The target is a STAS/SEC14 domain-containing protein from Micrococcaceae.

Target sequence: MTAAARETGRPVPEFPGESGERQTCEGGIQVWLEAPGVMRVKLPELAEVAGRHAAAAADLVRTLSKGQTFPLLLDLTRVKSVSRQARSVYGHPTVVSAYALLGDGPVDRVLAHYFLGDSPEGLPAKFFESEADALHWLGTVCDEP

Starting minibinder sequence: HLSELSKLKKKELMNKLYDLKVKIAKEMIKEFGLEDIEVIPENDEETDEKYNEIYELLEKFDKIAAEILSQ

Modelled complex:
Amino acid sequence: MTAAARETGRPVPEFPGESGERQTCEGGIQVWLEAPGVMRVKLPELAEVAGRHAAAAADLVRTLSKGQTFPLLLDLTRVKSVSRQARSVYGHPTVVSAYALLGDGPVDRVLAHYFLGDSPEGLPAKFFESEADALHWLGTVCDEP
Amino acid sequence: HLSELSKLKKKELMNKLYDLKVKIAKEMIKEFGLEDIEVIPENDEETDEKYNEIYELLEKFDKIAAEILSQ
Repeated sequence: MTAAARETGRPVPEFPGESGERQTCEGGIQVWLEAPGVMRVKLPELAEVAGRHAAAAADLVRTLSKGQTFPLLLDLTRVKSVSRQARSVYGHPTVVSAYALLGDGPVDRVLAHYFLGDSPEGLPAKFFESEADALHWLGTVCDEP
Repeated sequence: HLSELSKLKKKELMNKLYDLKVKIAKEMIKEFGLEDIEVIPENDEETDEKYNEIYELLEKFDKIAAEILSQ
């Protein structure tokens, strides 16, 4: 424990977390911070994602980020539908340095283009059909300040 | 038993509807030029209209599919 732990009213400095447990929020969306530093969000297969589901996931991302910025991998593989309100949430993250969207096949590709069309200018964003390729790209983009 | 058979038939119909959605998505990729995933769109009216049309087509298909599955 540090000297701060012995004094009332001062927070103890927190060490960086290791990989966190997957947390599930409303709508079945899973969120976790994966070592060495990728924010993971997984939409349930065949889910109909509403704005409230996306907002809950975004709130959890902010909580787990603890004021830091991370690359984010959004797995939308075989999601059924995403509302316009959910698209707006996914298109404007507050604590993300790069977006990788992961899906499988033409339906997911069309949906990913729909999401990427609302991305902030200058935020690196790309669609992948391979998780390994997505993680590699996120590492490459983050090494280039 | 009949409940089990009804679930199997609905699952088969869902799979056929998804296969149709794949065919439609392939045509949308050609029509809207979605082969290149690295494109960051500009904030302009033409780009907004393109993505609105994409969403409307997906929404129309999903509504029709839901109606079919509810029968």

However plausible they look, the structures and binding effects described here are computed predictions, not measurements.

Q: Asn15, in the binder's first helix, makes no lasting contact with the target. Should the N15H variant bind worse than the starting design?

A: No, it is predicted to bind about as well. Histidine finds no steady partner either, which probably explains the tie. The starting design stays.

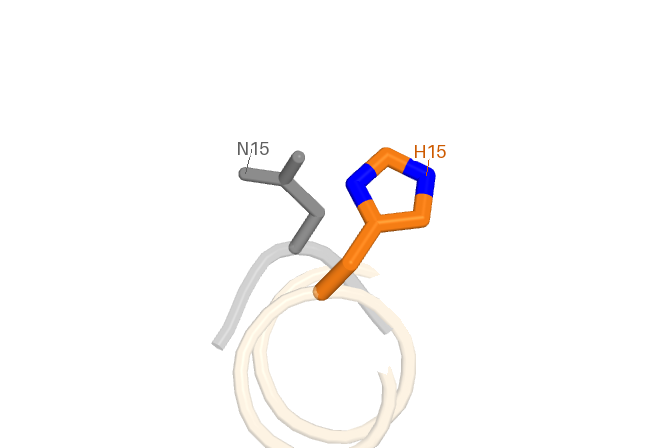
N15H, with the old side chain gray and the new one orange; target residues, blue in these close-ups, are too distant to appear here. Only one of the repeated predictions is pictured each time, with dashes for its possible hydrogen bonds; some don't hold up in repeat predictions, and the text doesn't count them.

Q: Val22 in the binder's first helix rests on target Pro106, and Glu35 in its loop has a backbone hydrogen bond to target Arg109. Would V22M/E35D leave binding unaffected?

A: No, predicted binding drops sharply. Met22 reaches target Pro106 and Val107, but Asp35 only grazes Arg109. The lost bond or methionine's extra bulk could be responsible, and neither replacement is kept.

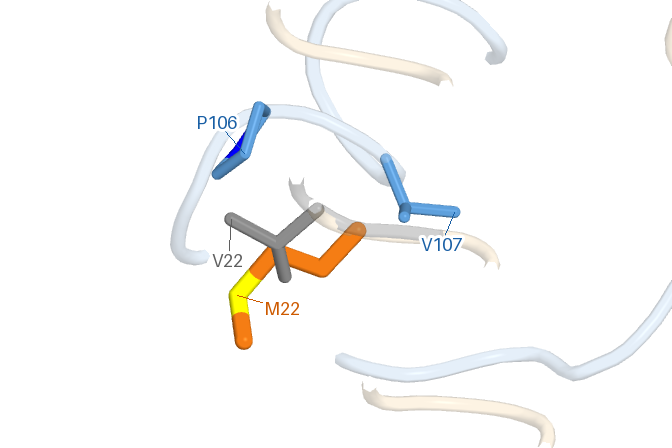
V22M beside target Pro106 and Val107.

Q: The binder's first-helix Lys21 lies against target Val107 and hydrogen-bonds to the Lys80 backbone, while its loop residue Glu38 forms a salt bridge with target Lys126. Assume K21R/E38N is introduced. Is binding predicted to drop?

A: Yes, a great deal. Arg21 keeps lysine's contacts, but neutral Asn38 trades the salt bridge for a backbone bond with target Phe127. The binder shifts, taking its Met28 and Leu34 off target Val110. Losing the charge pair may contribute, though the two replacements cannot be separated.

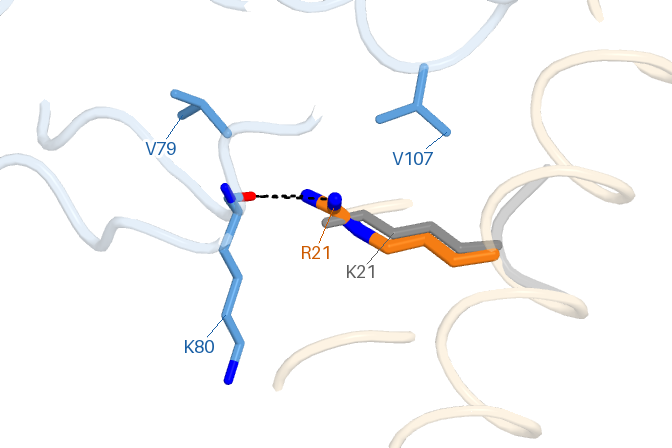
K21R with target Val79, Lys80 and Val107.

Q: Ile29 in the binder's first helix touches target Pro106, Arg109 and Val110, and Leu58 in its second helix also meets Val110. Does I29T/L58R leave affinity intact?

A: No, predicted affinity falls steeply. No reliable bound arrangement emerges, so the new contacts are unknown. A polar threonine and a charged arginine are probably poor cover for this largely hydrophobic patch.

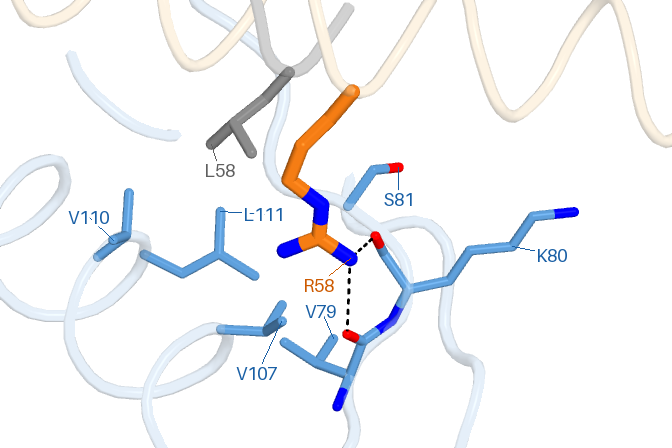
L58R near target Lys80, Val107, Val110 and Leu111.

Q: K21Q/I29L changes two binder residues again: the lysine bonded to target Lys80 and the isoleucine over target Pro106, Arg109 and Val110. Should this variant bind worse than the best design so far?

A: Yes, it is expected to bind far worse. Leu29 keeps the same partners, and Gln21 still touches target Val107 but loses the hydrogen bond. The binder also moves, and its Met28 and Leu34 leave target Val110. Either the missing bond or leucine's different branching might unsettle the helix.

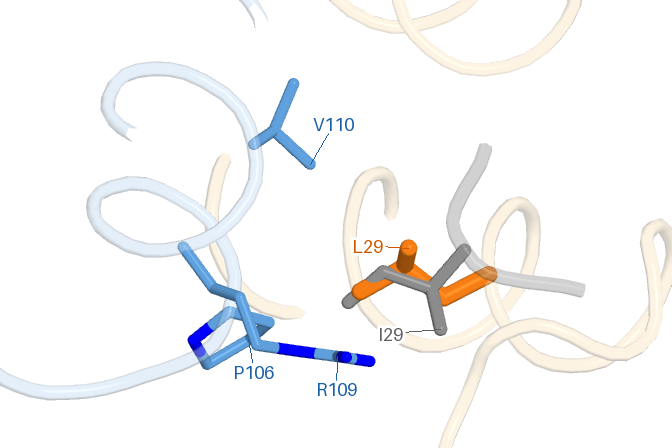
I29L against target Pro106, Arg109 and Val110.

Q: Ile37 in the binder's loop leans on target Lys126 and Phe127, and Tyr55 in its second helix on target Arg84 and Tyr114. Is it true that I37L/Y55H would leave binding unaffected?

A: No, predicted binding rises, and this variant becomes the best design so far. Leu37 touches target Lys126 alone, while the smaller ring of His55 keeps tyrosine's partners. These contacts do not explain the gain, and neither replacement can claim it alone.

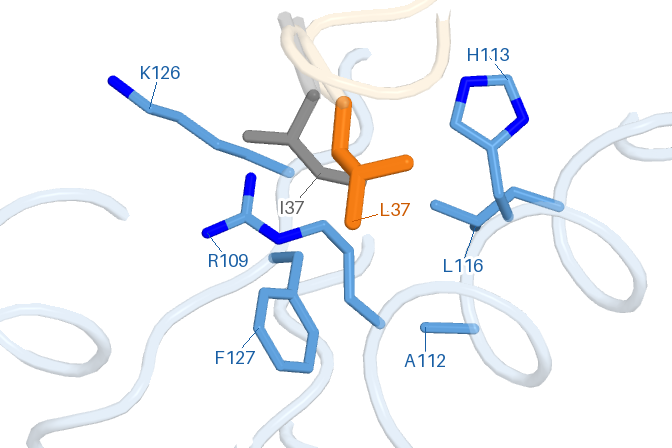
I37L among target Arg109, His113, Lys126 and Phe127.

Q: With I37L/Y55H carried forward, binder Lys21 still touches target Val107 and bonds to the Lys80 backbone. Suppose K21M is added. Is binding predicted to drop?

A: Yes, heavily, and the binder cannot be placed with confidence. Methionine offers a similar length but no amino group to donate a hydrogen bond, so lysine's charged tip probably matters. The earlier arginine variant shows that keeping the bond is no guarantee.

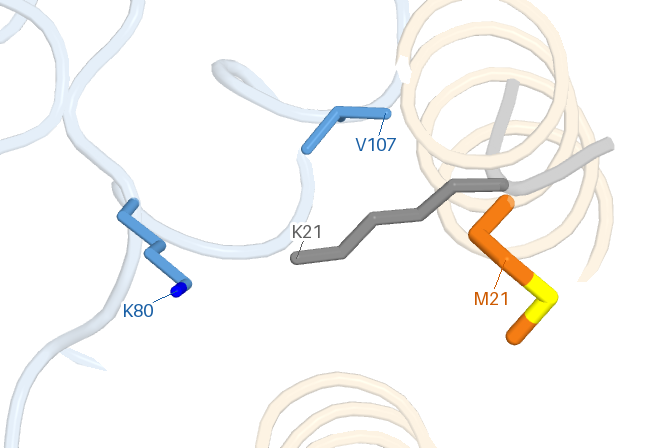
K21M laid onto the earlier design's pose, with target Lys80 and Val107.

Q: In the binder's second helix, Tyr51 spreads over target Arg87, His113, Tyr114 and Gly117, while Ile54 just brushes target Val110 and Tyr114. Does affinity survive Y51N/I54L?

A: No, computed affinity is much lower. Asn51 bonds to the backbone of target His113 and touches Tyr114, while Leu54 hardly reaches target Val110. The binder's loop also loses backbone bonds to target Arg109 and His113. Removing the broad aromatic ring is a plausible cause, although Leu54 may share the blame.

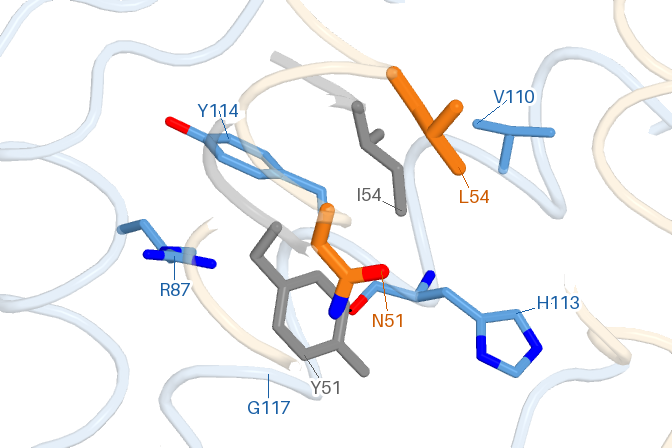
Y51N/I54L with target Arg87, Val110, His113, Tyr114 and Gly117.

Q: The binder's first-helix Tyr18 covers target Val107, and its Leu37 lies along target Lys126. Should Y18G/L37W bind worse than the best design so far?

A: Yes, much worse in the prediction. Gly18 holds no steady contact, and Trp37 sits against target His113 with a backbone bond to Arg109. As the binder shifts, its Lys21 loses the bond to target Lys80. Glycine removes packing and may loosen the helix, while tryptophan may be too large for leucine's place.

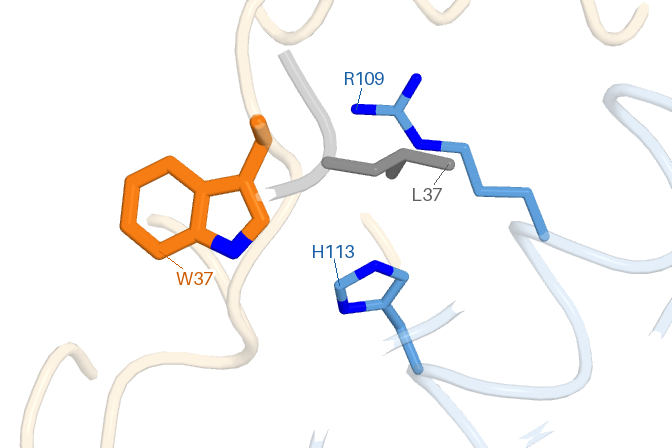
L37W with target Arg109 and His113, the old binder laid onto the new pose.

Q: Met28, in the binder's first helix, sits against target Val110. Does M28W leave affinity intact?

A: No, modelled affinity drops a long way, with no dependable structure for the complex. A bulky, rigid indole ring probably cannot fit where flexible methionine does.

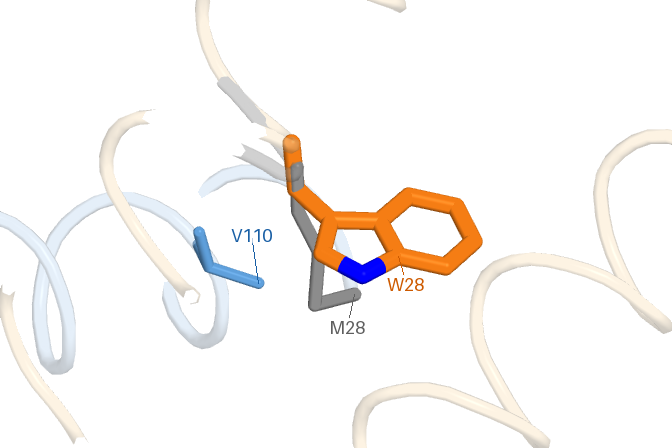
M28W next to target Val110.

Q: Binder Leu37 rests on target Lys126. Assume L37M is introduced. Is binding predicted to drop?

A: No, it is predicted to stay about level, so leucine remains. Met37 touches target Lys126 and Phe127, and its backbone bonds to that of Phe127. Another medium-sized hydrophobic side chain seems to serve equally well, and the added contacts bring no clear benefit.

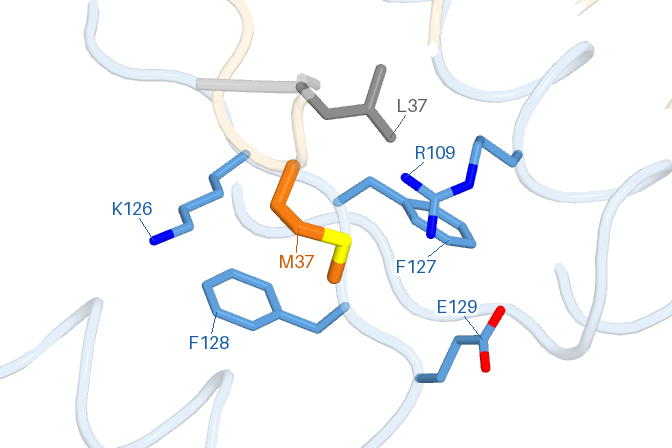
L37M with target Arg109, Lys126 and Phe127, the old binder laid onto the new pose.

Q: Asp62, in the binder's second helix, only skims target Lys80 and Ser81. Is affinity preserved with D62Q?

A: No, the predicted loss is large, and no trustworthy placement is found. Such light contact does not account for it. Aspartate's negative charge may attract target Lys80 or steady the binder's own fold in a way neutral glutamine cannot.

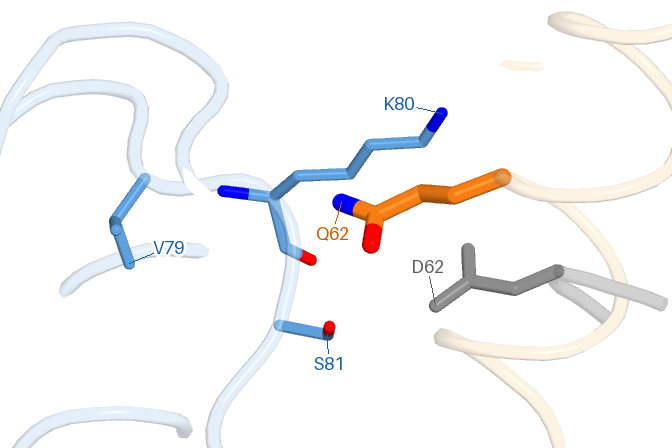
D62Q near target Val79, Lys80 and Ser81.

Q: L37G removes the binder side chain that leucine lays against target Lys126. Should this variant bind worse than the best design so far?

A: Yes, it is predicted to be far weaker. Gly37 makes a backbone bond with target Phe127, but binder Tyr18 leaves target Val107 and binder Lys21 loses its bond to target Lys80. Methionine makes the same backbone bond without penalty, which suggests that the loop needs a side chain here for packing or restraint.

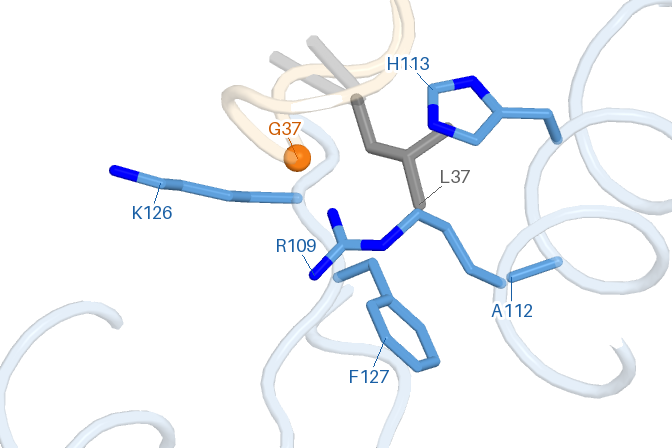
L37G among target Arg109, His113, Lys126 and Phe127.

Q: Binder Tyr18 touches target Val107, and in the best design so far binder Leu58 touches target Leu111. Would Y18G/L58A leave binding unaffected?

A: No, computed binding falls greatly, and the binder's position becomes uncertain. Each helix gives up a large side chain, probably leaving too little hydrophobic surface against the target. Both variants containing Y18G fare badly, but neither tests it alone.

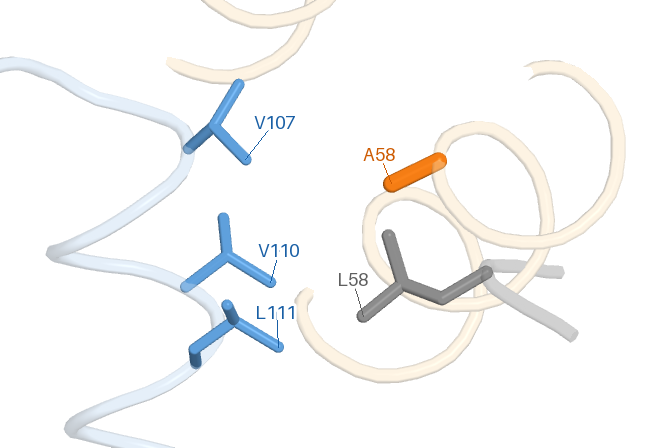
L58A with target Val107, Val110 and Leu111.

Q: Binder Tyr51 contacts target Arg87, His113, Tyr114 and Gly117. Suppose Y51F removes its hydroxyl group. Is binding predicted to drop?

A: No, it is predicted to rise, and Y51F joins the best design so far. Phe51 settles on target Val110 and His113 as the binder shifts. Binder Met14 and Tyr18 now reach target Leu46, and the previously idle Asn15 bonds to target Arg78, although binder Met28 and Leu34 leave Val110. The more hydrophobic ring probably suits the valine while keeping the broad surface that asparagine lacks.

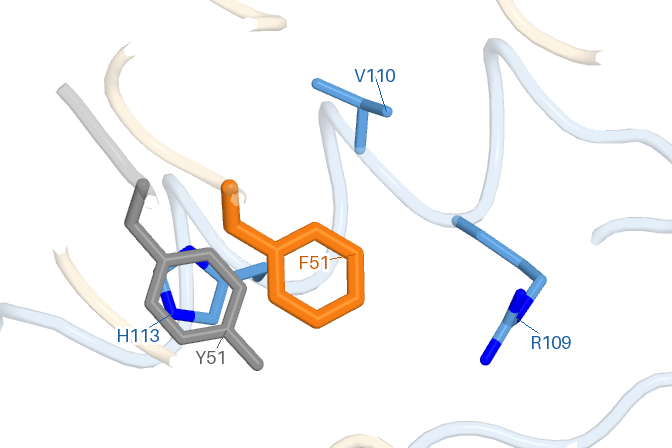
Y51F with target Arg109, Val110 and His113, the old binder laid onto the new pose.

Q: Binder His55 now lies against target Val110 and Tyr114. Does H55F leave affinity intact?

A: Yes, predicted affinity is essentially unchanged, and histidine stays. Phe55 keeps both partners and adds target Leu111. A flat ring appears sufficient here, with little to gain from making it more hydrophobic.

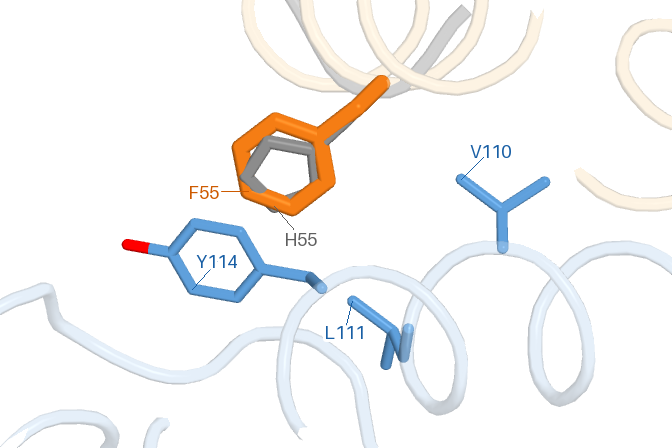
H55F against target Val110, Leu111 and Tyr114.

Q: Ala25, in the binder's first helix, meets target Pro106 and Val107. If A25R is introduced, is binding predicted to drop?

A: Yes, severely, and no convincing complex emerges. The binder and target helices probably approach too closely here to admit a long, charged side chain.

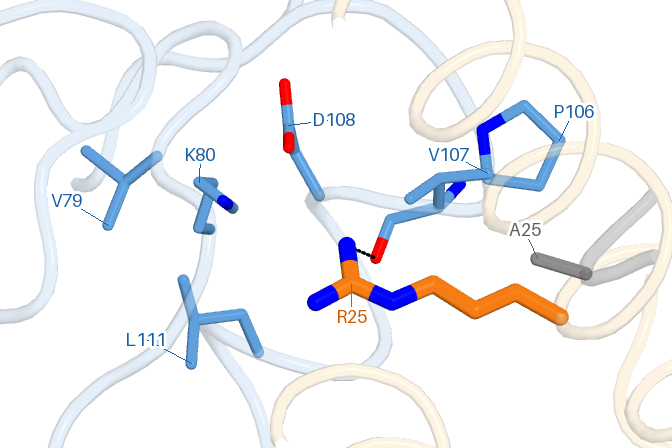
A25R among target Lys80, Pro106, Val107 and Asp108.

The best design overall carries I37L/Y51F/Y55H and is predicted to bind far better than the start, with a confidently modelled interface.

Final sequence: HLSELSKLKKKELMNKLYDLKVKIAKEMIKEFGLEDLEVIPENDEETDEKFNEIHELLEKFDKIAAEILSQ

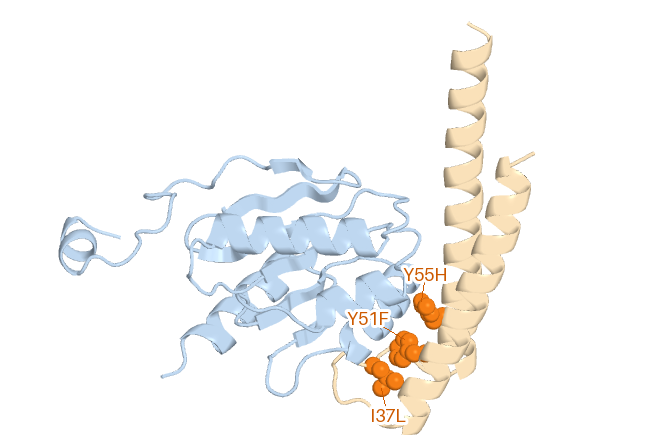
The final complex, with the target pale blue, the binder pale orange and the side chains changed by I37L/Y51F/Y55H as orange spheres.

The predictions favor a binder that covers the target helix from Pro106 to Tyr114 with mostly hydrophobic side chains. Binder Tyr18, Val22, a small Ala25 and Ile29 cover target Pro106 and Val107, while binder Phe51, Ile54, His55 and Leu58 gather around target Val110. Position 51 does best with phenylalanine among the residues tried, and position 55 accepts histidine or phenylalanine.

Around that core, they favor keeping the polar links from binder Lys21 to the target's Lys80 backbone, from binder Asn15 and Asp19 to target Arg78, and from binder Glu38 to target Lys126. The binder's loop pairs its Val39 backbone with target Phe127, and leucine or methionine suits its position 37.

The single replacements to avoid, each with a large predicted loss, are K21M, A25R, M28W, L37G and D62Q. Stripping away or polarizing the binder's side chains at 18, 29, 51 and 58 also looks unfavorable, though that evidence comes only from paired replacements.